# Nanobody variants against copper resistance protein CopC

The target is copper resistance protein CopC from Rhodospirillales.

Target sequence: MIPRRAMFGAPLLIAGPARAHSELRSSEPANGARLTSPPEMLTLRFNEGVWLTAVTLHDEAGRSVRLPLSRDITPRPIEQLAAPALGTGAWRLEWRAISADGHPVRGTIRFTIAPMP

Starting nanobody, numbered sequentially along the chain: EVQLVESGGGLVQPGGSLRLSCAASGFTFSEFDMSWVRQAPGKGLEWIGTILVDGAPLYNPSLKSLVTISRDNSKNTLYLQMNSLRAEDTATYYCAADPLDIFVEGDDLFDYWGQGTTVTVSS

Predicted complex (target, then binder):
């Protein structure tokens, strides 16, 4: 088991469960979407501006690719990326961002690409 | 075991400069993006910047003119150069690692943090 928080000493103020951090509000593809053709764009919509730092796509076989992101990052509530060529099957998109107040946030979007029978 | 140890903090006069260091051990330093975060007394965490594995730095726009982040992968060390320091830069400064190999949804903290080094800007 790899420890998720290997803090040496406690930070003086770790905020309690207050919900002032960024959240993903929606995406295209939507989480759980079943698509009949590959998307051309990936869109992530947050409740506030974020610095998107990583987007990784995983296929059914567990292969992954980290998408290139602009190095001139500004905090944005909406991030749009060109999608790579995606084959049919189940896909998992993992994203990481830093909220405008410096908190890291991350999440997952799952979708499938399956042509119509 | 992962360790991150910050150093270089101290008392500095307004207008002065400091360079902070973060010594990393227990993981393959060159494979992780590394971040600097600070917390002023009584305030929340403020992200300073993140340096990607390829050495490209990303900065908080409000601090971009005051700071420079660099890394030396041969020494497993992350650096923060701060110039033209002001009283509002008084804070505890932390380095943090964001390992991309393991994903846990909903976590709003970096996976690994140092103990911090304190910078006091006062005349």
């Amino acid at each position: 088991m790899i420890p998720r928080r290997a803090m040496f000493g406690a930070p003086l103020l770790i905020a309690g469960p207050a919900r002032a951090h960024s959240e993903l509000r929606s995406s295209e593809p939507a989480n759980g979407a079943r698509l009949t053709s590959p998307p051309e764009m990936l869109t992530l919509r947050f409740n506030e501006g974020v610095w998107l730092t990583a987007v990784t796509l995983h296929d059914e076989a567990g292969r992954s690719v980290r998408l290139p992101l602009s190095r001139d990052i500004t905090p944005r509530p909406i991030e749009q990326l060109a999608a790579p060529a995606l084959g049919t099957g189940a896909w998992r998109l993992e994203w990481r961002a830093i909220s405008a107040d410096g908190h890291p946030v991350r999440g997952t979007i799952r979708f499938t690409i399956a042509p119509m029978p | 075991e992962v360790q991150l140890v910050e150093s270089g903090g101290g008392l500095v006069q307004p207008g002065g400069s400091l360079r902070l260091s973060c010594a990393a051990s227990g993981f393959t330093f060159s494979e992780f993006d590394m971040s600097w975060v600070r917390q002023a007394p009584g305030k929340g965490l403020e992200w300073i910047g993140t340096i990607l594995v390829d050495g490209a730095p990303l900065y908080n726009p409000s601090l971009k003119s005051l700071v420079t982040i660099s890394r030396d992968n041969s020494k497993n060390t992350l650096y923060l150069q701060m110039n033209s320091l002001r009283a509002e830069d008084t804070a505890t400064y932390y380095c943090a690692a964001d390992p991309l190999d393991i994903f846990v949804e909903g976590d709003d903290l970096f996976d690994y943090w140092g103990q911090g080094t304190t910078v006091t800007v006062s005349s």

Nothing here is measured in a laboratory: the structures are computed, and every effect is judged from the modelled interface.

## CDR3 and the target's arginines

The first design swaps binder Asp33 to Gly and Asp111 to Thr, and predicted binding is weaker. The aspartates form salt bridges with target Arg66 and Arg106, respectively. Losing that charge may matter, but the variant cannot be placed reliably, and neither swap can be blamed alone. The starting nanobody remains the reference, the best design so far, on which new swaps are made.

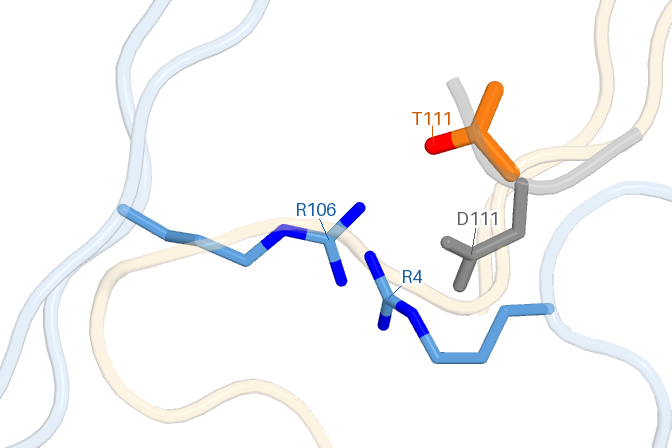
Asp111 to Thr, laid onto the reference pose near target Arg4 and Arg106, with the old side chain gray, the new one orange and target residues blue. Each close-up shows one of several predicted models, with close polar atoms joined by dashes; the discussion ignores those that don't recur across predictions.

Swapping Phe103 to Tyr leaves predicted binding about the same. Phenylalanine rests against target Glu94, while tyrosine also reaches Arg106, Gly107 and Thr108. The pose shifts, bringing binder Leu52 against target Arg71, yet the added contacts bring no clear benefit and the swap is not kept.

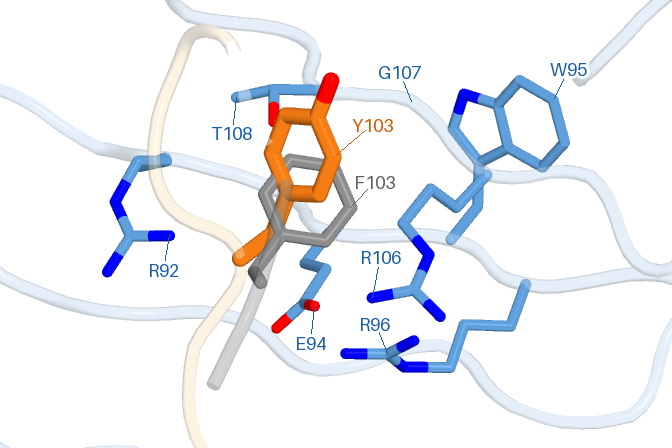
Phe103 to Tyr, with target Glu94, Arg106, Gly107 and Thr108.

With Asp107 to Trp and Tyr112 to Trp, the nanobody is predicted to bind about as well as the reference. In a shifted pose, position 107 trades a salt bridge with target Arg4 for packing along Gly102, His103 and Pro104 and a hydrogen bond to that histidine. Position 112 gives up a hydrogen bond to the backbone of target Pro3 and only grazes Arg5. Gains and losses may cancel.

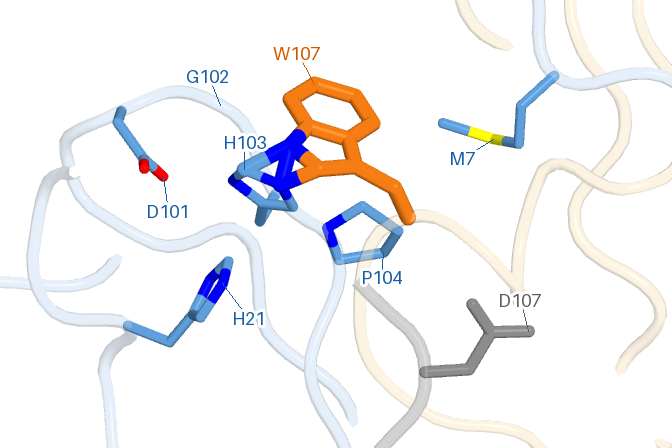
Asp107 to Trp near target Gly102, His103 and Pro104, with the old binder laid onto the new pose.

Pairing Asp98 to Asn with Pro99 to Ser makes little difference to predicted binding. Asp98 packs against target Arg96 and pairs with its charge, whereas neutral asparagine hardly meets it, and binder Leu100 loses contact with it too. Ser99 gains a backbone hydrogen bond to this arginine, which proline only brushes, and this may compensate.

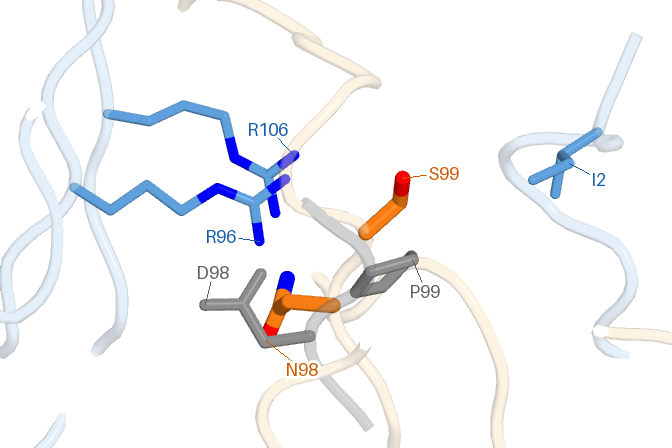
Asp98 to Asn and Pro99 to Ser, with target Arg96 and Arg106.

The design carrying Leu100 to Glu and Phe103 to Asn is predicted to bind much like the reference. Leu100 lies against target Arg66 and Arg96, and Phe103 against target Glu94. The variant has no dependable pose, so contacts cannot explain why polar replacements are tolerated.

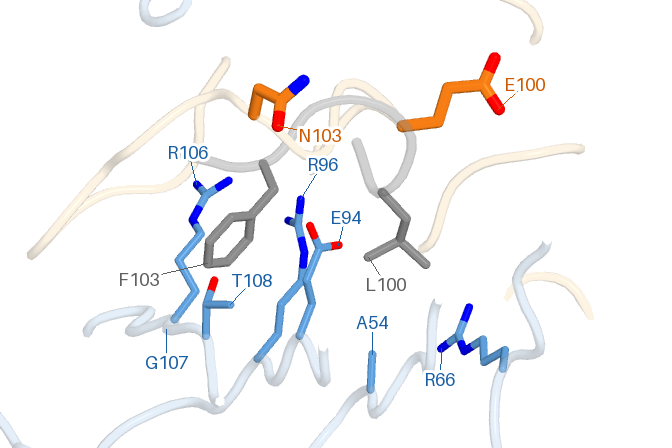
Leu100 to Glu and Phe103 to Asn, laid onto the reference pose near target Arg66, Glu94 and Arg96.

Changing Leu100 to Trp leaves predicted binding essentially unchanged. The indole keeps leucine's contact with target Arg96 but not with Arg66, and a shift in pose may accommodate its bulk. The starting nanobody is still the reference.

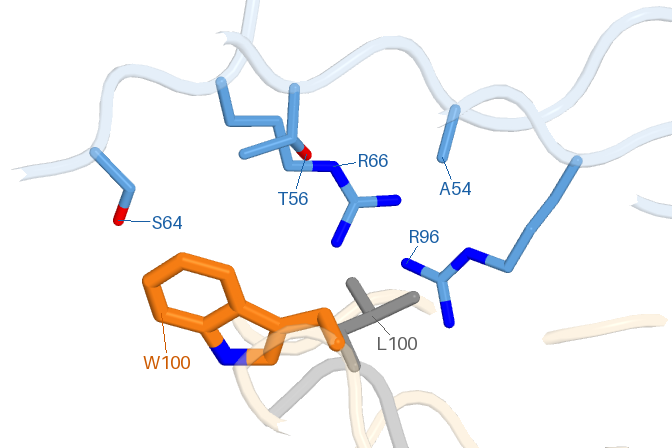
Leu100 to Trp, with target Ala54, Thr56, Arg66 and Arg96.

## CDR2 and CDR3 along the target's strands

When Ala56 to Asn is combined with Pro99 to Asp, predicted binding is stronger. Position 56 packs against target Arg71 before and after. Asp99 makes a backbone hydrogen bond to target Arg96 that proline lacks, and in the shifted pose binder Asp111 gains a salt bridge to that arginine. Better engagement of Arg96 is a plausible cause, though neither swap is tested alone. Both enter the reference.

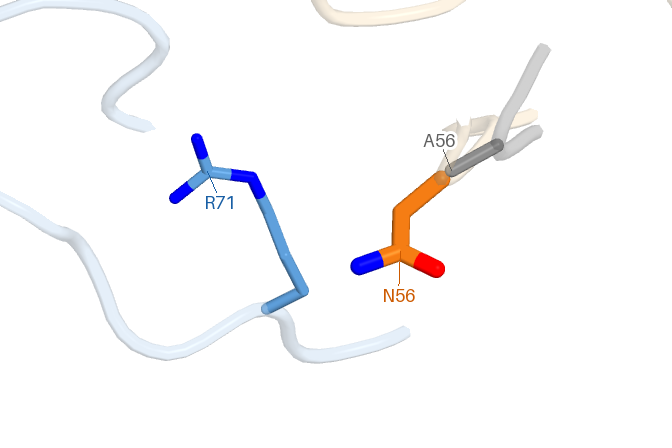
Ala56 to Asn, beside target Arg71.

With Phe103 to Pro, the nanobody is predicted to bind more tightly, and this design becomes the reference. Phenylalanine here contacts target Glu94, Gly107 and Thr108; proline meets Arg92 instead. As the pose moves, binder Trp47 reaches target Pro104, and binder Leu100 gains packing with target Thr56 and a backbone hydrogen bond to His58. Binder Asp99 and Ile102 lose backbone bonds to target Arg96, and binder Phe110 leaves target Ile98. Proline restricts the backbone, so it may help by favoring a suitable loop shape.

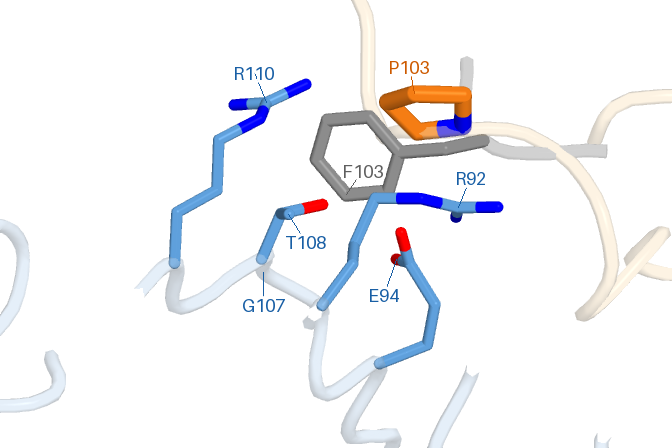
Phe103 to Pro, with target Arg92, Glu94, Gly107 and Thr108.

Swapping Phe110 to Leu makes predicted binding far weaker. The phenyl ring sits against target Pro104, and aromatic faces generally pair well with proline rings. Branched leucine may fail to reproduce that fit, although the variant's pose is too uncertain to tell.

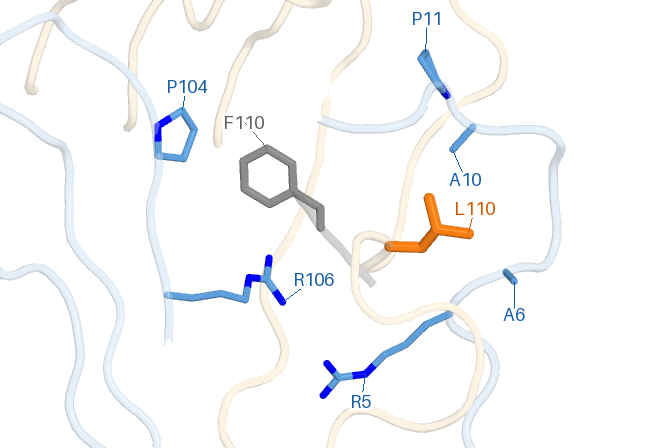
Phe110 to Leu, with target Pro11, Pro104 and Arg106.

The design with Asp98 to Glu is predicted to bind worse. Aspartate now bridges target Arg96 and Arg106, while glutamate holds only Arg96. Binder Asp101 and Val104 also lose backbone hydrogen bonds to target Arg92 and Thr108, though new contacts form with target Ser64 and Arg66. Since the charge is unchanged, the extra length probably fits less well, and Asp98 stays.

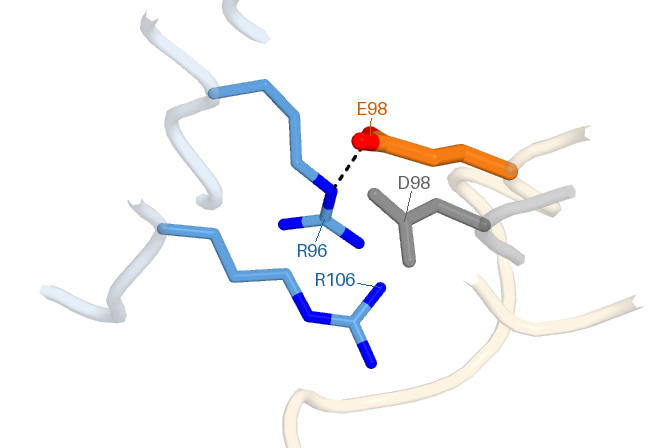
Asp98 to Glu, with target Arg96 and Arg106.

## CDR1 and the middle of CDR3

Changing Asp33 to Pro gives stronger predicted binding and a new reference. The salt bridge to target Arg66 disappears, and proline only skims Thr53 and Ala54. In the shifted pose, binder Asp99 regains its backbone bond to target Arg96, and binder Val104 gains packing and a backbone bond with target Glu94. Some contacts with target His58, Pro104 and Arg106 are lost. The benefit seems to lie in how the loops settle, more than in proline's own contacts.

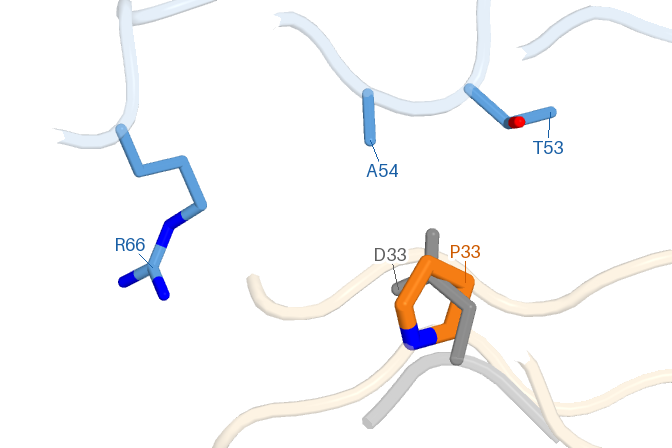
Asp33 to Pro, with target Thr53, Ala54 and Arg66.

After a swap of Pro103 to Leu, the nanobody is predicted to bind much more weakly. Leucine packs against target Arg92, which proline now only brushes, and binder Asp98 recovers its bridge to target Arg106. However, binder Val104 loses its hold on target Glu94, and binder Glu105 its backbone bond to target Arg106. This supports a loop-shaping role for Pro103, which is retained.

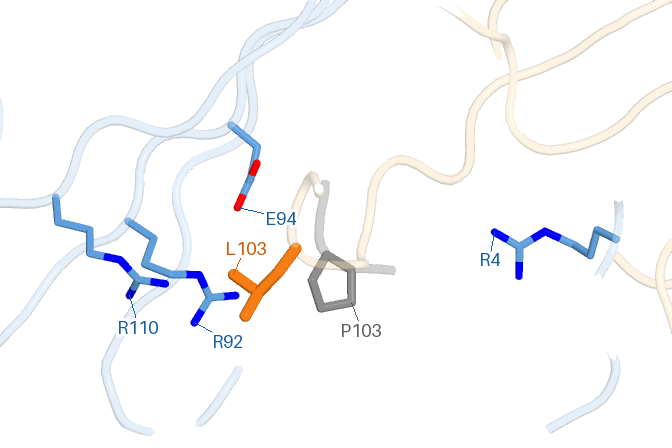
Pro103 to Leu, with target Arg92 and Glu94.

The Phe32 to Asn design is predicted to bind better and becomes the reference. Neither side chain has a lasting contact with the target. Binder Asp98 gains a salt bridge to target Arg106, while binder Glu105 loses its backbone bond there. The effect is presumably indirect, and the contacts do not settle its cause.

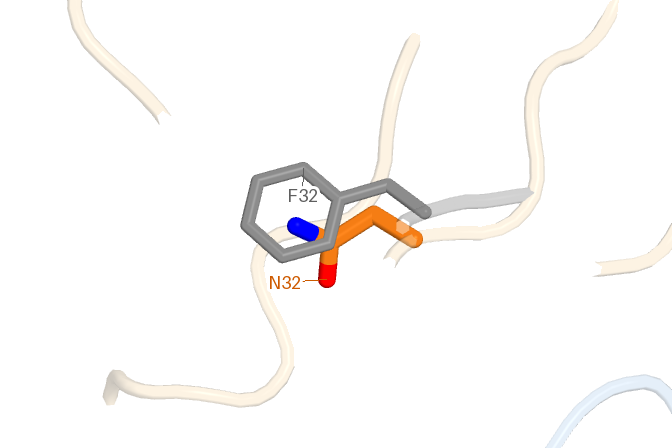
Phe32 to Asn, with no target residue close enough to be drawn.

## The CDR2 and CDR3 contact surfaces

Swapping Leu52 to Ile has little effect on predicted binding. Both isomers lie against target Thr53, and isoleucine also reaches Leu69. Either hydrophobic shape appears acceptable, and the reference keeps leucine.

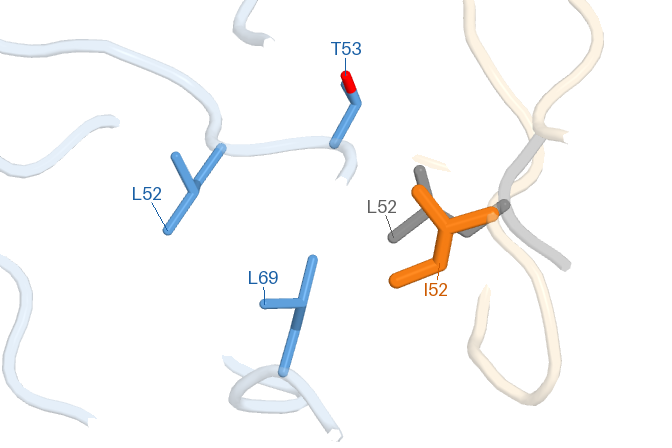
Binder Leu52 to Ile, with target Leu52, Thr53 and Leu69.

Together, Ile102 to Trp and Asp107 to Tyr make predicted binding far weaker. Ile102 packs against target Arg5, and Asp107 holds target Arg106 through a salt bridge and a backbone hydrogen bond. The aromatic replacements make only glancing contacts, while binder Val53 and Leu100 come away from target Arg66 and Thr56, respectively. Lost charge and added bulk may both contribute, but their effects cannot be separated.

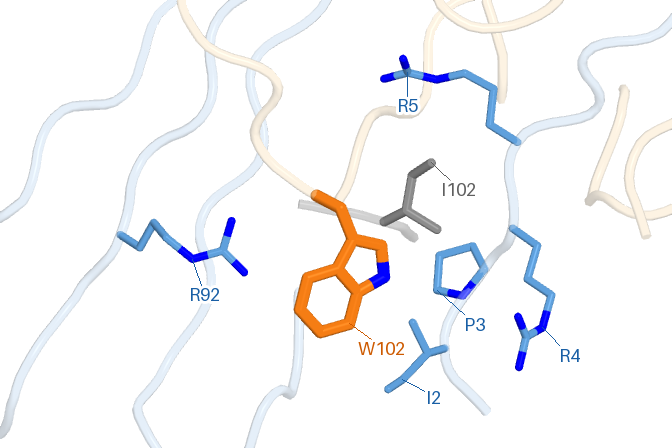
Ile102 to Trp, with target Arg4, Arg5 and Arg92.

With Glu105 to Gln, predicted binding stays level with the reference. Glutamate rests against target Arg5 without a salt bridge, and glutamine just grazes Arg106. This charge appears dispensable, but the swap is not carried forward.

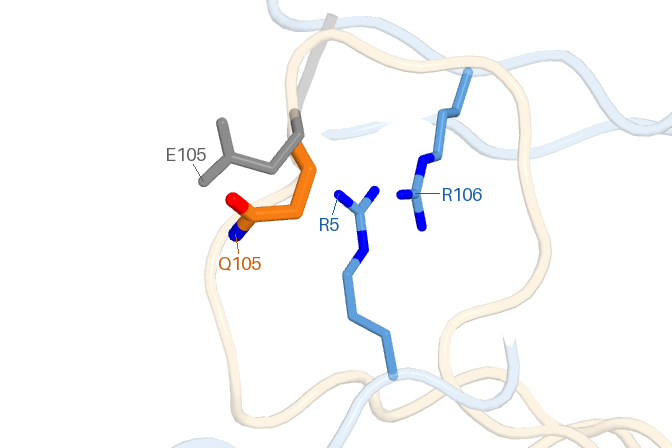
Glu105 to Gln, with target Arg5 and Arg106.

The Thr50 to Val design is predicted to bind far worse. Both residues pack against target Thr53, so the contacts do not explain the loss. Valine has a methyl in place of threonine's hydroxyl, which suggests that the polar group matters.

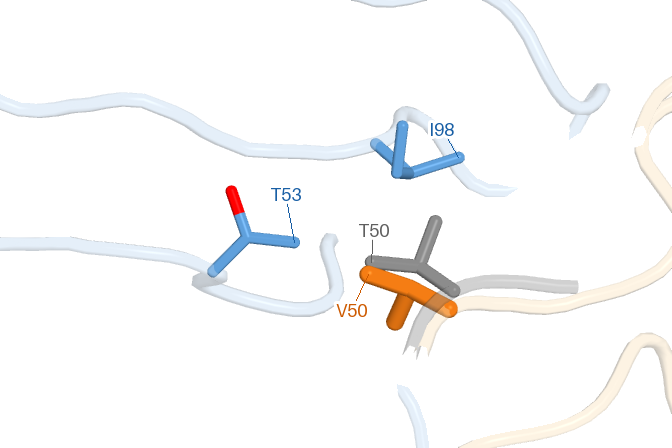
Thr50 to Val, with target Thr53 and Ile98.

Changing Leu100 to Tyr leaves predicted binding much weaker. Leucine fits among target Ala54, Thr56, Arg66 and Arg96, whereas tyrosine retains only Ala54 and Arg66. Binder Glu31 gains a backbone bond to target Arg66, but binder Thr50 leaves target Thr53, and framework Tyr94 and Trp113 leave target Pro11. Since the starting design tolerates tryptophan here, a poor fit for large rings may be specific to the present pose.

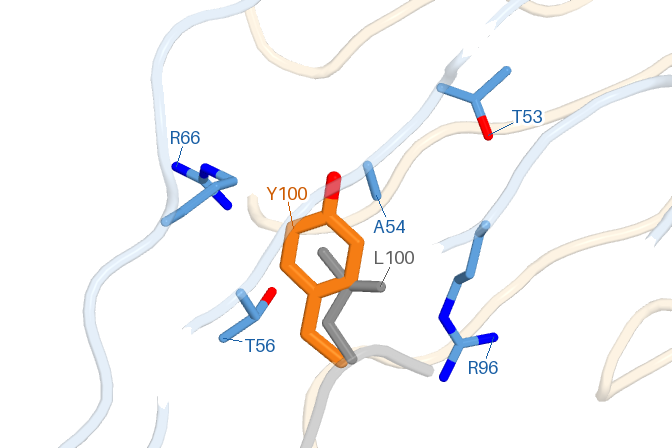
Leu100 to Tyr, with target Ala54, Thr56, Arg66 and Arg96.

## The interface as a whole

The best design in the series carries Phe32 to Asn, Asp33 to Pro, Ala56 to Asn, Pro99 to Asp and Phe103 to Pro. It is predicted to bind far more tightly than the start, and its interface is modelled with confidence.

Best design: EVQLVESGGGLVQPGGSLRLSCAASGFTFSENPMSWVRQAPGKGLEWIGTILVDGNPLYNPSLKSLVTISRDNSKNTLYLQMNSLRAEDTATYYCAADDLDIPVEGDDLFDYWGQGTTVTVSS

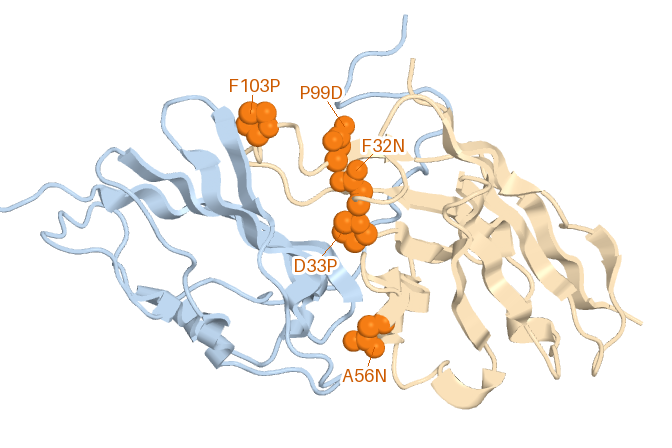
The whole final complex, with the target pale blue, the binder pale orange and side chains that differ from the start as orange spheres.

The predictions favor a binder that meets CopC's arginines with well-placed acids. In CDR3, Asp98, Asp107 and Asp111 converge on target Arg106, with Asp98 and Asp111 also bridging target Arg96. Binder Glu31 and Asp54 pair with target Arg66 and Arg71. Backbone hydrogen bonds from binder Asp99, Val104, Asp107 and Leu109 tie the loop to the target's strands.

Hydrophobic packing complements these charges. The favored binder has leucine at 100 against target Ala54 and Thr56, and an aromatic ring at 110 against target Ile98 and Pro104. The framework also makes contacts, though no swap tests them: Trp47 meets target Trp51 and Ile98, while binder Leu45, Tyr94 and Trp113 gather around target Pro11.

The predictions further favor prolines at binder positions 33 and 103 and asparagine at 32, all with little or no direct contact, along with threonine at 50. In this setting they argue against lengthening Asp98, replacing Thr50 with valine, putting leucine at 103 or 110 or tyrosine at 100, and introducing large aromatics at 102 and 107 together. A side chain that helps seat the whole loop appears to be worth more than one that simply adds contacts of its own.